Design review of a minibinder against an alphaproteobacterial acylphosphatase

The starting design was a 65-residue minibinder that laid its fourth strand along a strand of the target, an acylphosphatase from Alphaproteobacteria. All structures and binding effects described here were computed, and none was measured in an experiment.

Target sequence: MTADPLTVHVLIEGRVQGVGYRAWCAGEAEDRALAGWVRNLSSGGVEAVFSGPSDTVVDMLDVLWHGPSLARVNLVKDLEPVEPCSGAFEVRDTA

Starting design: QIFRLGDGEILIIIRRPDGDNVRVYFYYLMPDGRIIFMIFNRENPTEEDLREMLERFLRKVRERQ

Folding the sequences together gives this model.
Amino acid sequence: MTADPLTVHVLIEGRVQGVGYRAWCAGEAEDRALAGWVRNLSSGGVEAVFSGPSDTVVDMLDVLWHGPSLARVNLVKDLEPVEPCSGAFEVRDTA
Amino acid sequence: QIFRLGDGEILIIIRRPDGDNVRVYFYYLMPDGRIIFMIFNRENPTEEDLREMLERFLRKVRERQ
Repeated sequence: MTADPLTVHVLIEGRVQGVGYRAWCAGEAEDRALAGWVRNLSSGGVEAVFSGPSDTVVDMLDVLWHGPSLARVNLVKDLEPVEPCSGAFEVRDTA
Repeated sequence: QIFRLGDGEILIIIRRPDGDNVRVYFYYLMPDGRIIFMIFNRENPTEEDLREMLERFLRKVRERQ
């Protein structure tokens, strides 16, 4: 249980596109002062990076399951590590 | 549950009920500081469901190594 910095790169699967998930995710990350970004993937999921204090990042991973009312998250898993982010949380274009 | 696997590797499994669903967190902590994880949400999971989740997670861990 440490406040050491942590960066996670994640794939979020489920009914997560077309339901306002990216905007919701960005709002929750901003409320927690996390850096990073979120975007849709053409393959159907949502990809995100969260950088910040480790306890805050871990809490954010649990928050991802709530989503806006039409969202349904089935799986969250890590992707290959990325460099830490800084600055404001961003919504990025679909990739 | 926390499993120390030798060589400094740690497997963590957390089950959290949420209504009819159970959210299952798998974390694998590497000695070099890397963390591999998968988190599932399943309605009324059976023991077989939980075994399949673990098997899928351990496959991911092996592929990442």

Binder Phe37, Ile39 and Asn41 made backbone hydrogen bonds with target Asp78, Val76 and Asn74, respectively. Phe37 also rested against target Val10 and Leu61, while binder Arg23, Ile39 and Asn41 gathered around target Trp65. Binder Met38 and Phe40 covered target Leu75. From the binder's helix, Lys60 and Arg64 formed salt bridges with target Asp78, and Arg64 also reached target Glu80.

1. The first mutant combined Arg16 to Tyr, Tyr25 to His, Ile39 to Met and Arg64 to His. Predicted engagement was about unchanged, so the starting design remained the running best. Met39 kept isoleucine's contacts with target Trp65 and Val76. His25 lost a hydrogen bond to target Asp62, Tyr16 lost a glancing contact with that residue, and His64 gave up both salt bridges. These polar contacts may have mattered little, or the replacements may have offset one another.

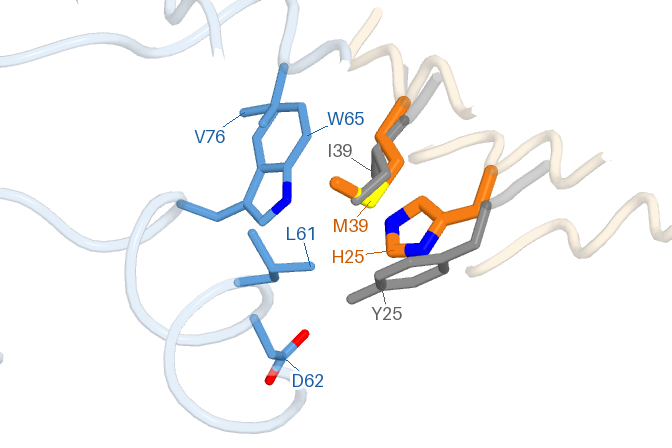
Ile39 to Met and Tyr25 to His near target Leu61, Asp62, Trp65 and Val76, with old side chains gray, new ones orange and target residues blue. The close-ups each come from a single predicted structure, whose polar contacts are dashed; some don't hold up in repeat predictions, and the text doesn't count them.

2. Ile39 to Thr was predicted to be far worse than the running best. Isoleucine had lain against target Trp65 and Val76, whereas the mutant could not be placed reliably on the target. A hydroxyl probably suited this nonpolar patch poorly.

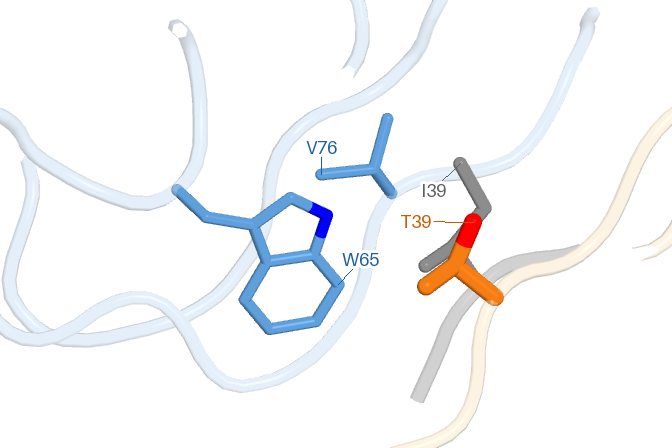
Ile39 to Thr, with target Trp65 and Val76.

3. Arg16 to Gln, Tyr25 to Phe, Met38 to Tyr and Arg64 to His were assessed together, and the computed verdict was strongly detrimental. No dependable binding arrangement emerged. Phe25 lacked the hydroxyl for bonding to target Asp62, and Tyr38 put a rigid ring where flexible methionine had met target Leu75 and Lys77. No single replacement could be blamed.

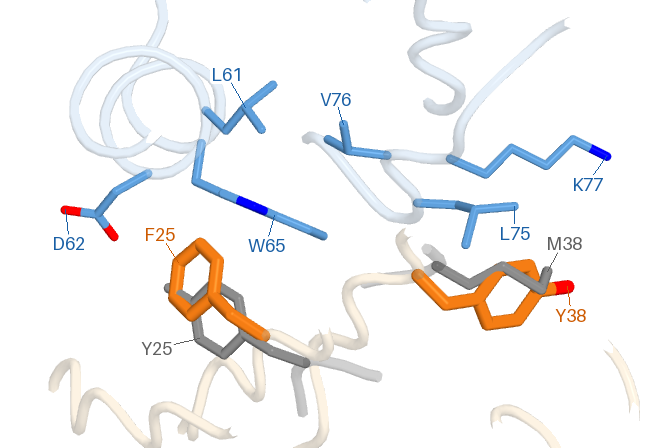
Met38 to Tyr and Tyr25 to Phe, with target Asp62, Trp65, Leu75 and Lys77.

4. Phe37 to Ala seemed highly unfavorable to predicted binding. The ring had touched target Val10, Leu61, Lys77 and Asp78, and without it the binder's position became uncertain. Alanine can make the same backbone bonds, which suggested that strand pairing needed support from side-chain packing.

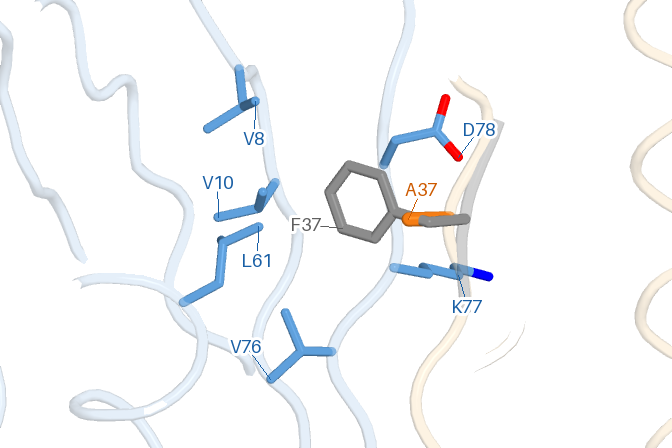
Phe37 to Ala, laid onto the earlier design's pose, with target Val10, Leu61, Lys77 and Asp78.

5. Ile39 to Ala greatly strengthened the modelled interaction, and this mutant became the running best. Ala39 kept the contact with target Trp65 and the backbone bond to target Val76, but no longer leaned on that valine. Binder Tyr25 also lost its hydrogen bond to target Asp62. These losses did not explain the gain; possibly a small, unbranched, nonpolar side chain let the paired strands settle more comfortably.

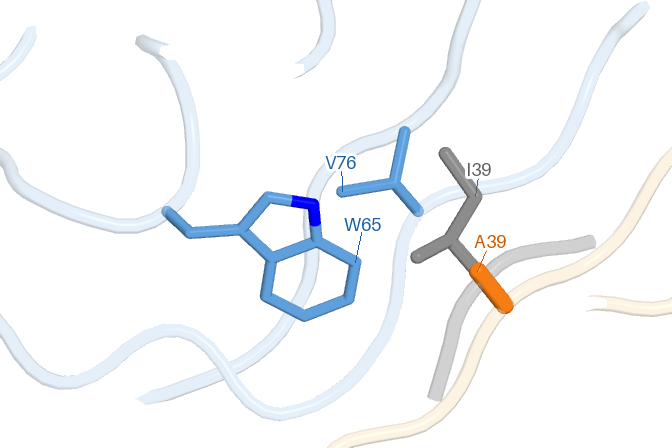
Ile39 to Ala, with target Trp65 and Val76.

6. With Ile35 to Arg, predicted engagement waned sharply. Isoleucine had only grazed target Asp78, and arginine added just a light touch on target Leu6. Elsewhere, binder Arg42 gained a hydrogen bond to target Asn74 and binder Glu43 a salt bridge to target Arg72, while binder Arg23 lost the bridge to target Asp62 that it made in the running best. The interface may have shifted unfavorably.

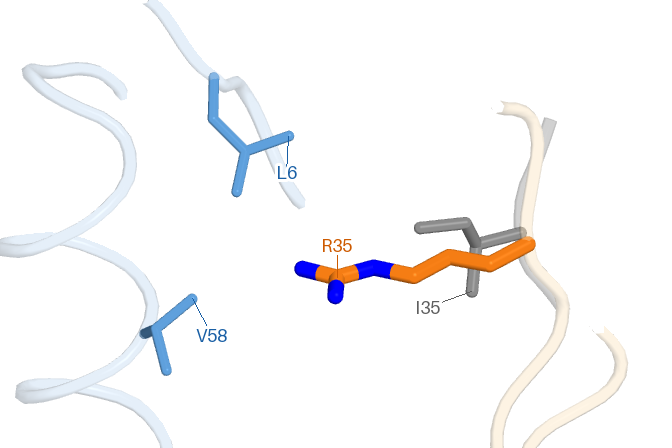
Ile35 to Arg, with target Leu6 and Val58.

7. Arg23 to Phe came out worse than the running best in the prediction. The ring still met target Trp65 but could not replace the salt bridge to target Asp62. New contacts from binder Asn41 to target Val73 and Asn74 apparently did not compensate.

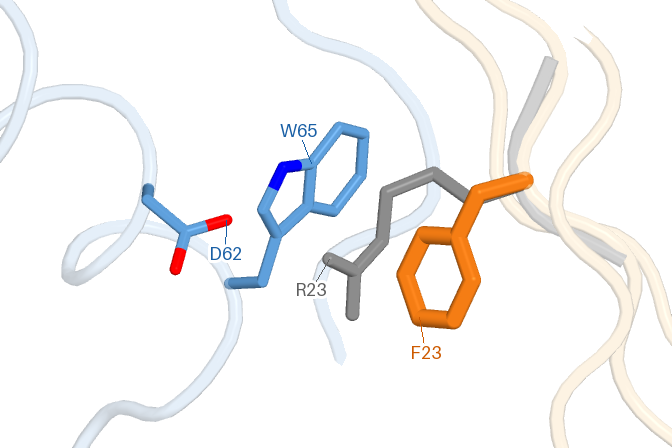
Arg23 to Phe, with target Asp62 and Trp65.

8. For Arg23 to Tyr, Ile35 to Leu, Ala39 to Val and Phe40 to His, the computed effect was severely detrimental. Tyr23 lost the bridge to target Asp62, though it and Val39 still touched target Trp65. His40 stayed on target Leu75, and Leu35 remained peripheral. Lost charge, renewed branching at position 39 and a more polar ring at position 40 could each have contributed.

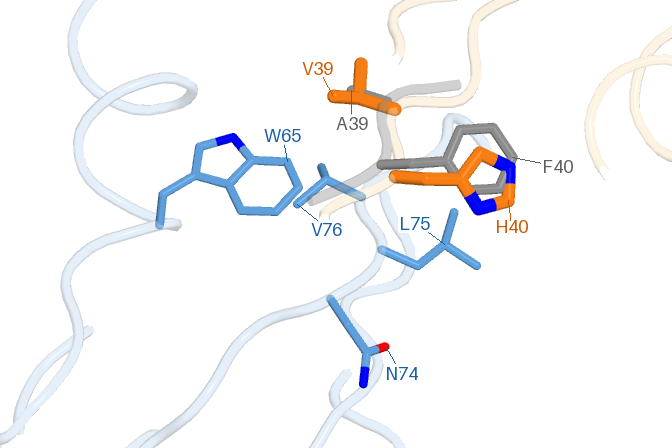
Ala39 to Val and Phe40 to His, with target Trp65, Asn74, Leu75 and Val76.

9. Asn21 to Gln, Arg23 to Val, Phe40 to Tyr and Lys60 to Asn together appeared very unfavorable to modelled binding. Val23 and Tyr40 preserved packing against target Trp65 and Leu75, respectively, and Gln21 only brushed the target. However, Val23 lost the bridge to target Asp62, and Asn60 lost both the bridge and the hydrogen bond to target Asp78. Removing positive charges facing these acids was a plausible cause.

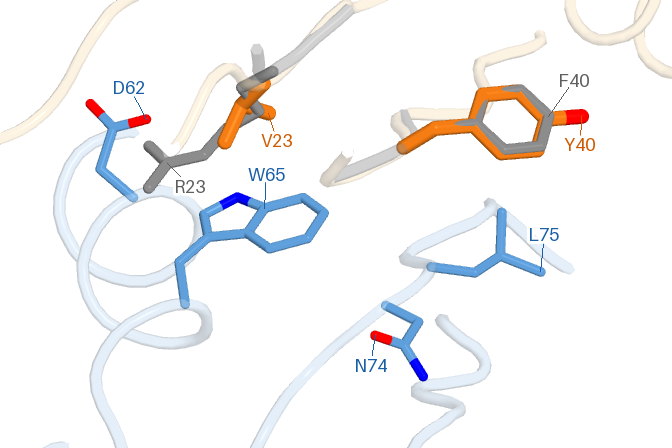
Phe40 to Tyr and Arg23 to Val, with target Asp62, Trp65, Asn74 and Leu75.

10. Phe37 to Gln greatly weakened the predicted interaction. In the running best, the ring lay against target Val10, Val76, Lys77 and Asp78; with glutamine, no convincing complex formed. A flexible polar amide was presumably a poor substitute for a broad hydrophobic surface.

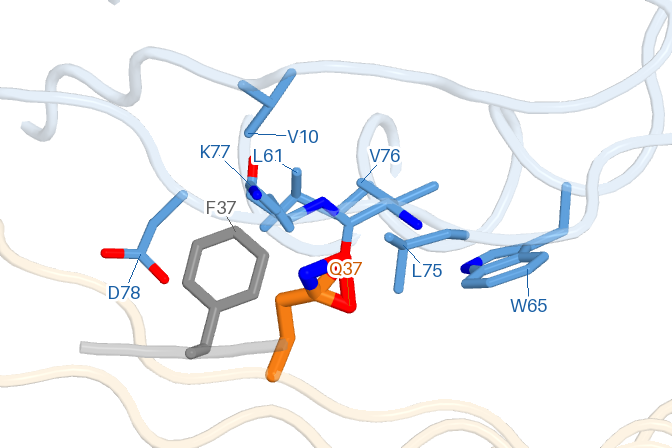
Phe37 to Gln, with target Val10, Leu61, Val76, Lys77 and Asp78.

11. After Tyr28 to Val, predicted engagement persisted essentially unchanged, and the replacement was not kept. Neither residue at this third-strand position made lasting contact with the target, which probably accounted for the tolerance.

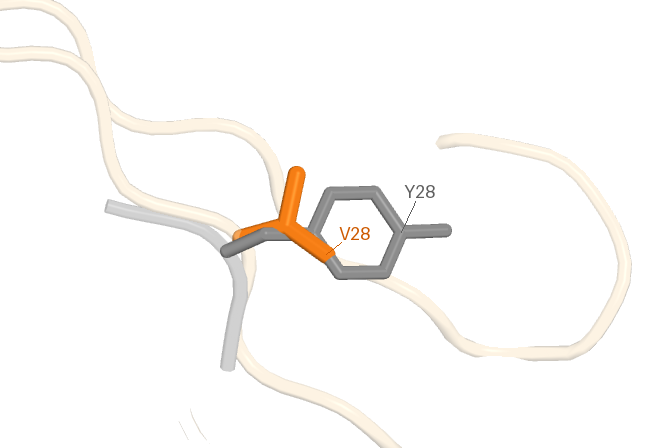
Tyr28 to Val, with no target residue close enough to draw.

12. Phe37 to Trp was predicted to be better than the running best and was carried forward alongside Ala39. Tryptophan retained phenylalanine's packing and the backbone bonds with target Asp78. It also reached target Leu61, a contact present at the start but missing from the running best. The larger ring likely filled this hydrophobic site more completely.

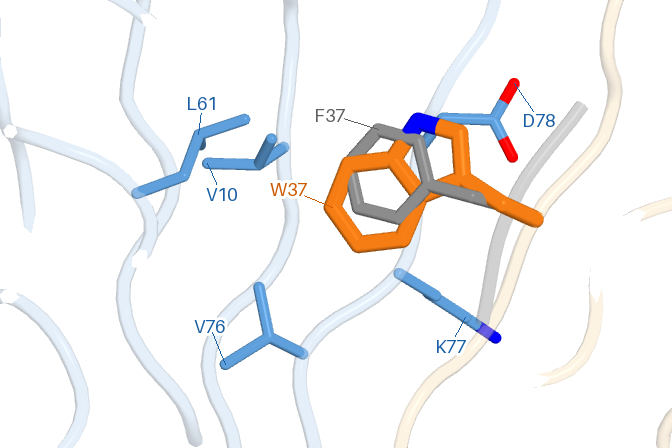
Phe37 to Trp, with target Val10, Leu61, Val76, Lys77 and Asp78.

13. Asp18 to Arg, Asn21 to Asp, Arg42 to Lys and Lys60 to His were assessed together; the computed verdict was beneficial, and all four entered the running best. Asp21 formed a new salt bridge with target Arg72. His60 exchanged lysine's bridge to target Asp78 for a hydrogen bond, while still bonding to that residue's backbone and touching target Lys77. Positions 18 and 42 had no stable target contact before or after. Elsewhere, binder Arg64 gained contact with target Leu79, and binder Arg56 no longer sat near the like charge of target Lys77. Better charge matching may have helped, but no replacement was tested alone.

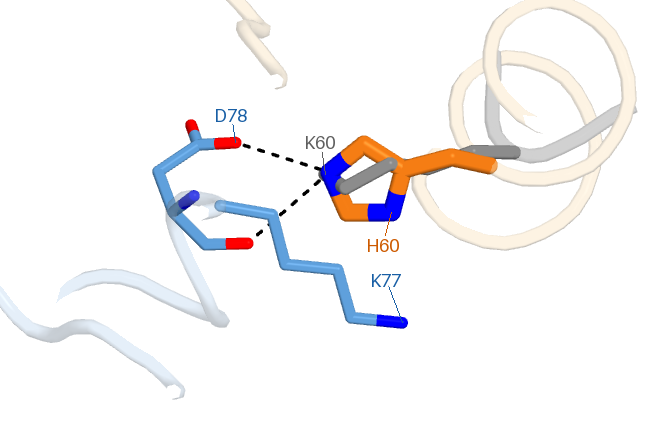
Lys60 to His, with target Lys77 and Asp78.

14. Arg56 to Leu seemed inconsequential for predicted binding and was not retained. It removed a salt bridge from the binder's helix to target Glu13, and leucine found no partner. That bridge probably contributed little, as is common for surface charge pairs.

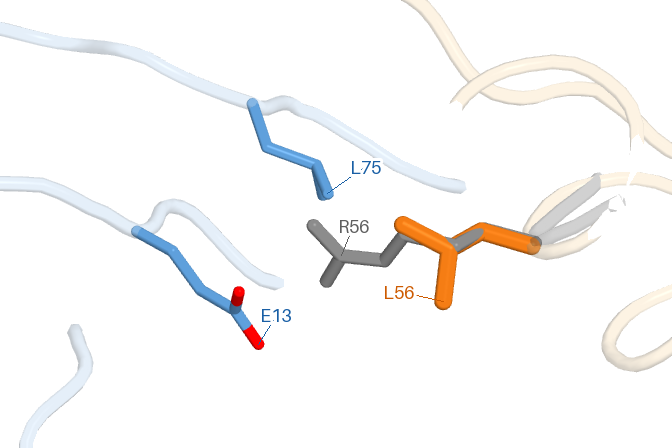
Arg56 to Leu, with target Glu13 and Leu75.

15. Trp37 to Leu left the modelled interaction much weaker. Leucine kept the backbone bonds with target Asp78 but lost all of tryptophan's packing, including that on target Val10, Leu61 and Val76. Binder Met38 also left target Leu75, and binder Arg64 lost its bond to the Asp78 backbone. Hydrophobicity alone seemed insufficient without an aromatic ring's size and shape.

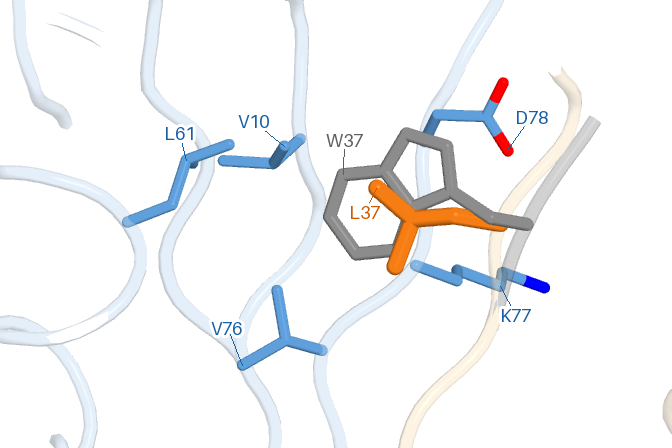
Trp37 to Leu, with target Val10, Leu61, Val76, Lys77 and Asp78.

16. With Arg23 to Tyr, Ala39 to Asp, Phe40 to Tyr and Asn41 to Ser, predicted engagement waned. Binder positions 23, 39 and 41 still met target Trp65, Tyr40 still covered target Leu75, and strand pairing held. The contacts therefore offered no explanation, although placing a carboxylate against Trp65 may have been costly.

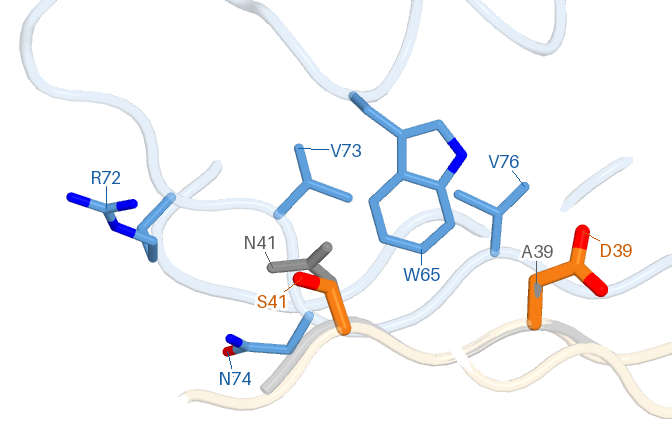
Ala39 to Asp and Asn41 to Ser, with target Trp65, Arg72, Val73, Asn74 and Val76.

The best design overall was mutant 13, carrying Arg18, Asp21, Trp37, Ala39, Lys42 and His60. It was predicted to bind far better than the start, with a confidently modelled interface.

Final design: QIFRLGDGEILIIIRRPRGDDVRVYFYYLMPDGRIIWMAFNKENPTEEDLREMLERFLRHVRERQ

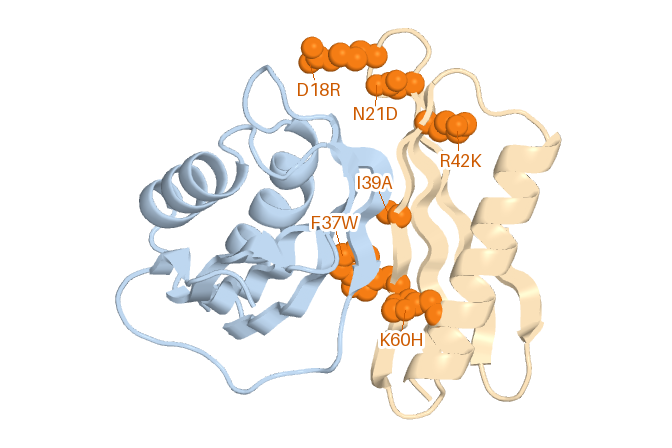
The final complex, with the target pale blue, the binder pale orange and side chains that differ from the start as orange spheres.

The predictions favored a binder strand paired with target Asn74, Val76 and Asp78. The clearest preferences were a large aromatic at binder position 37, best of all tryptophan, against target Val10 and Leu61, and alanine at position 39 beside target Trp65. Alanine, glutamine or leucine at 37, threonine at 39, arginine at 35 and phenylalanine in place of Arg23 were all disfavored. With less certainty, since the evidence came from combined replacements, the predictions supported keeping binder Met38 and Phe40 over target Leu75, an acid at position 21 facing target Arg72, and a hydrogen-bonding side chain at position 60 that could reach target Asp78.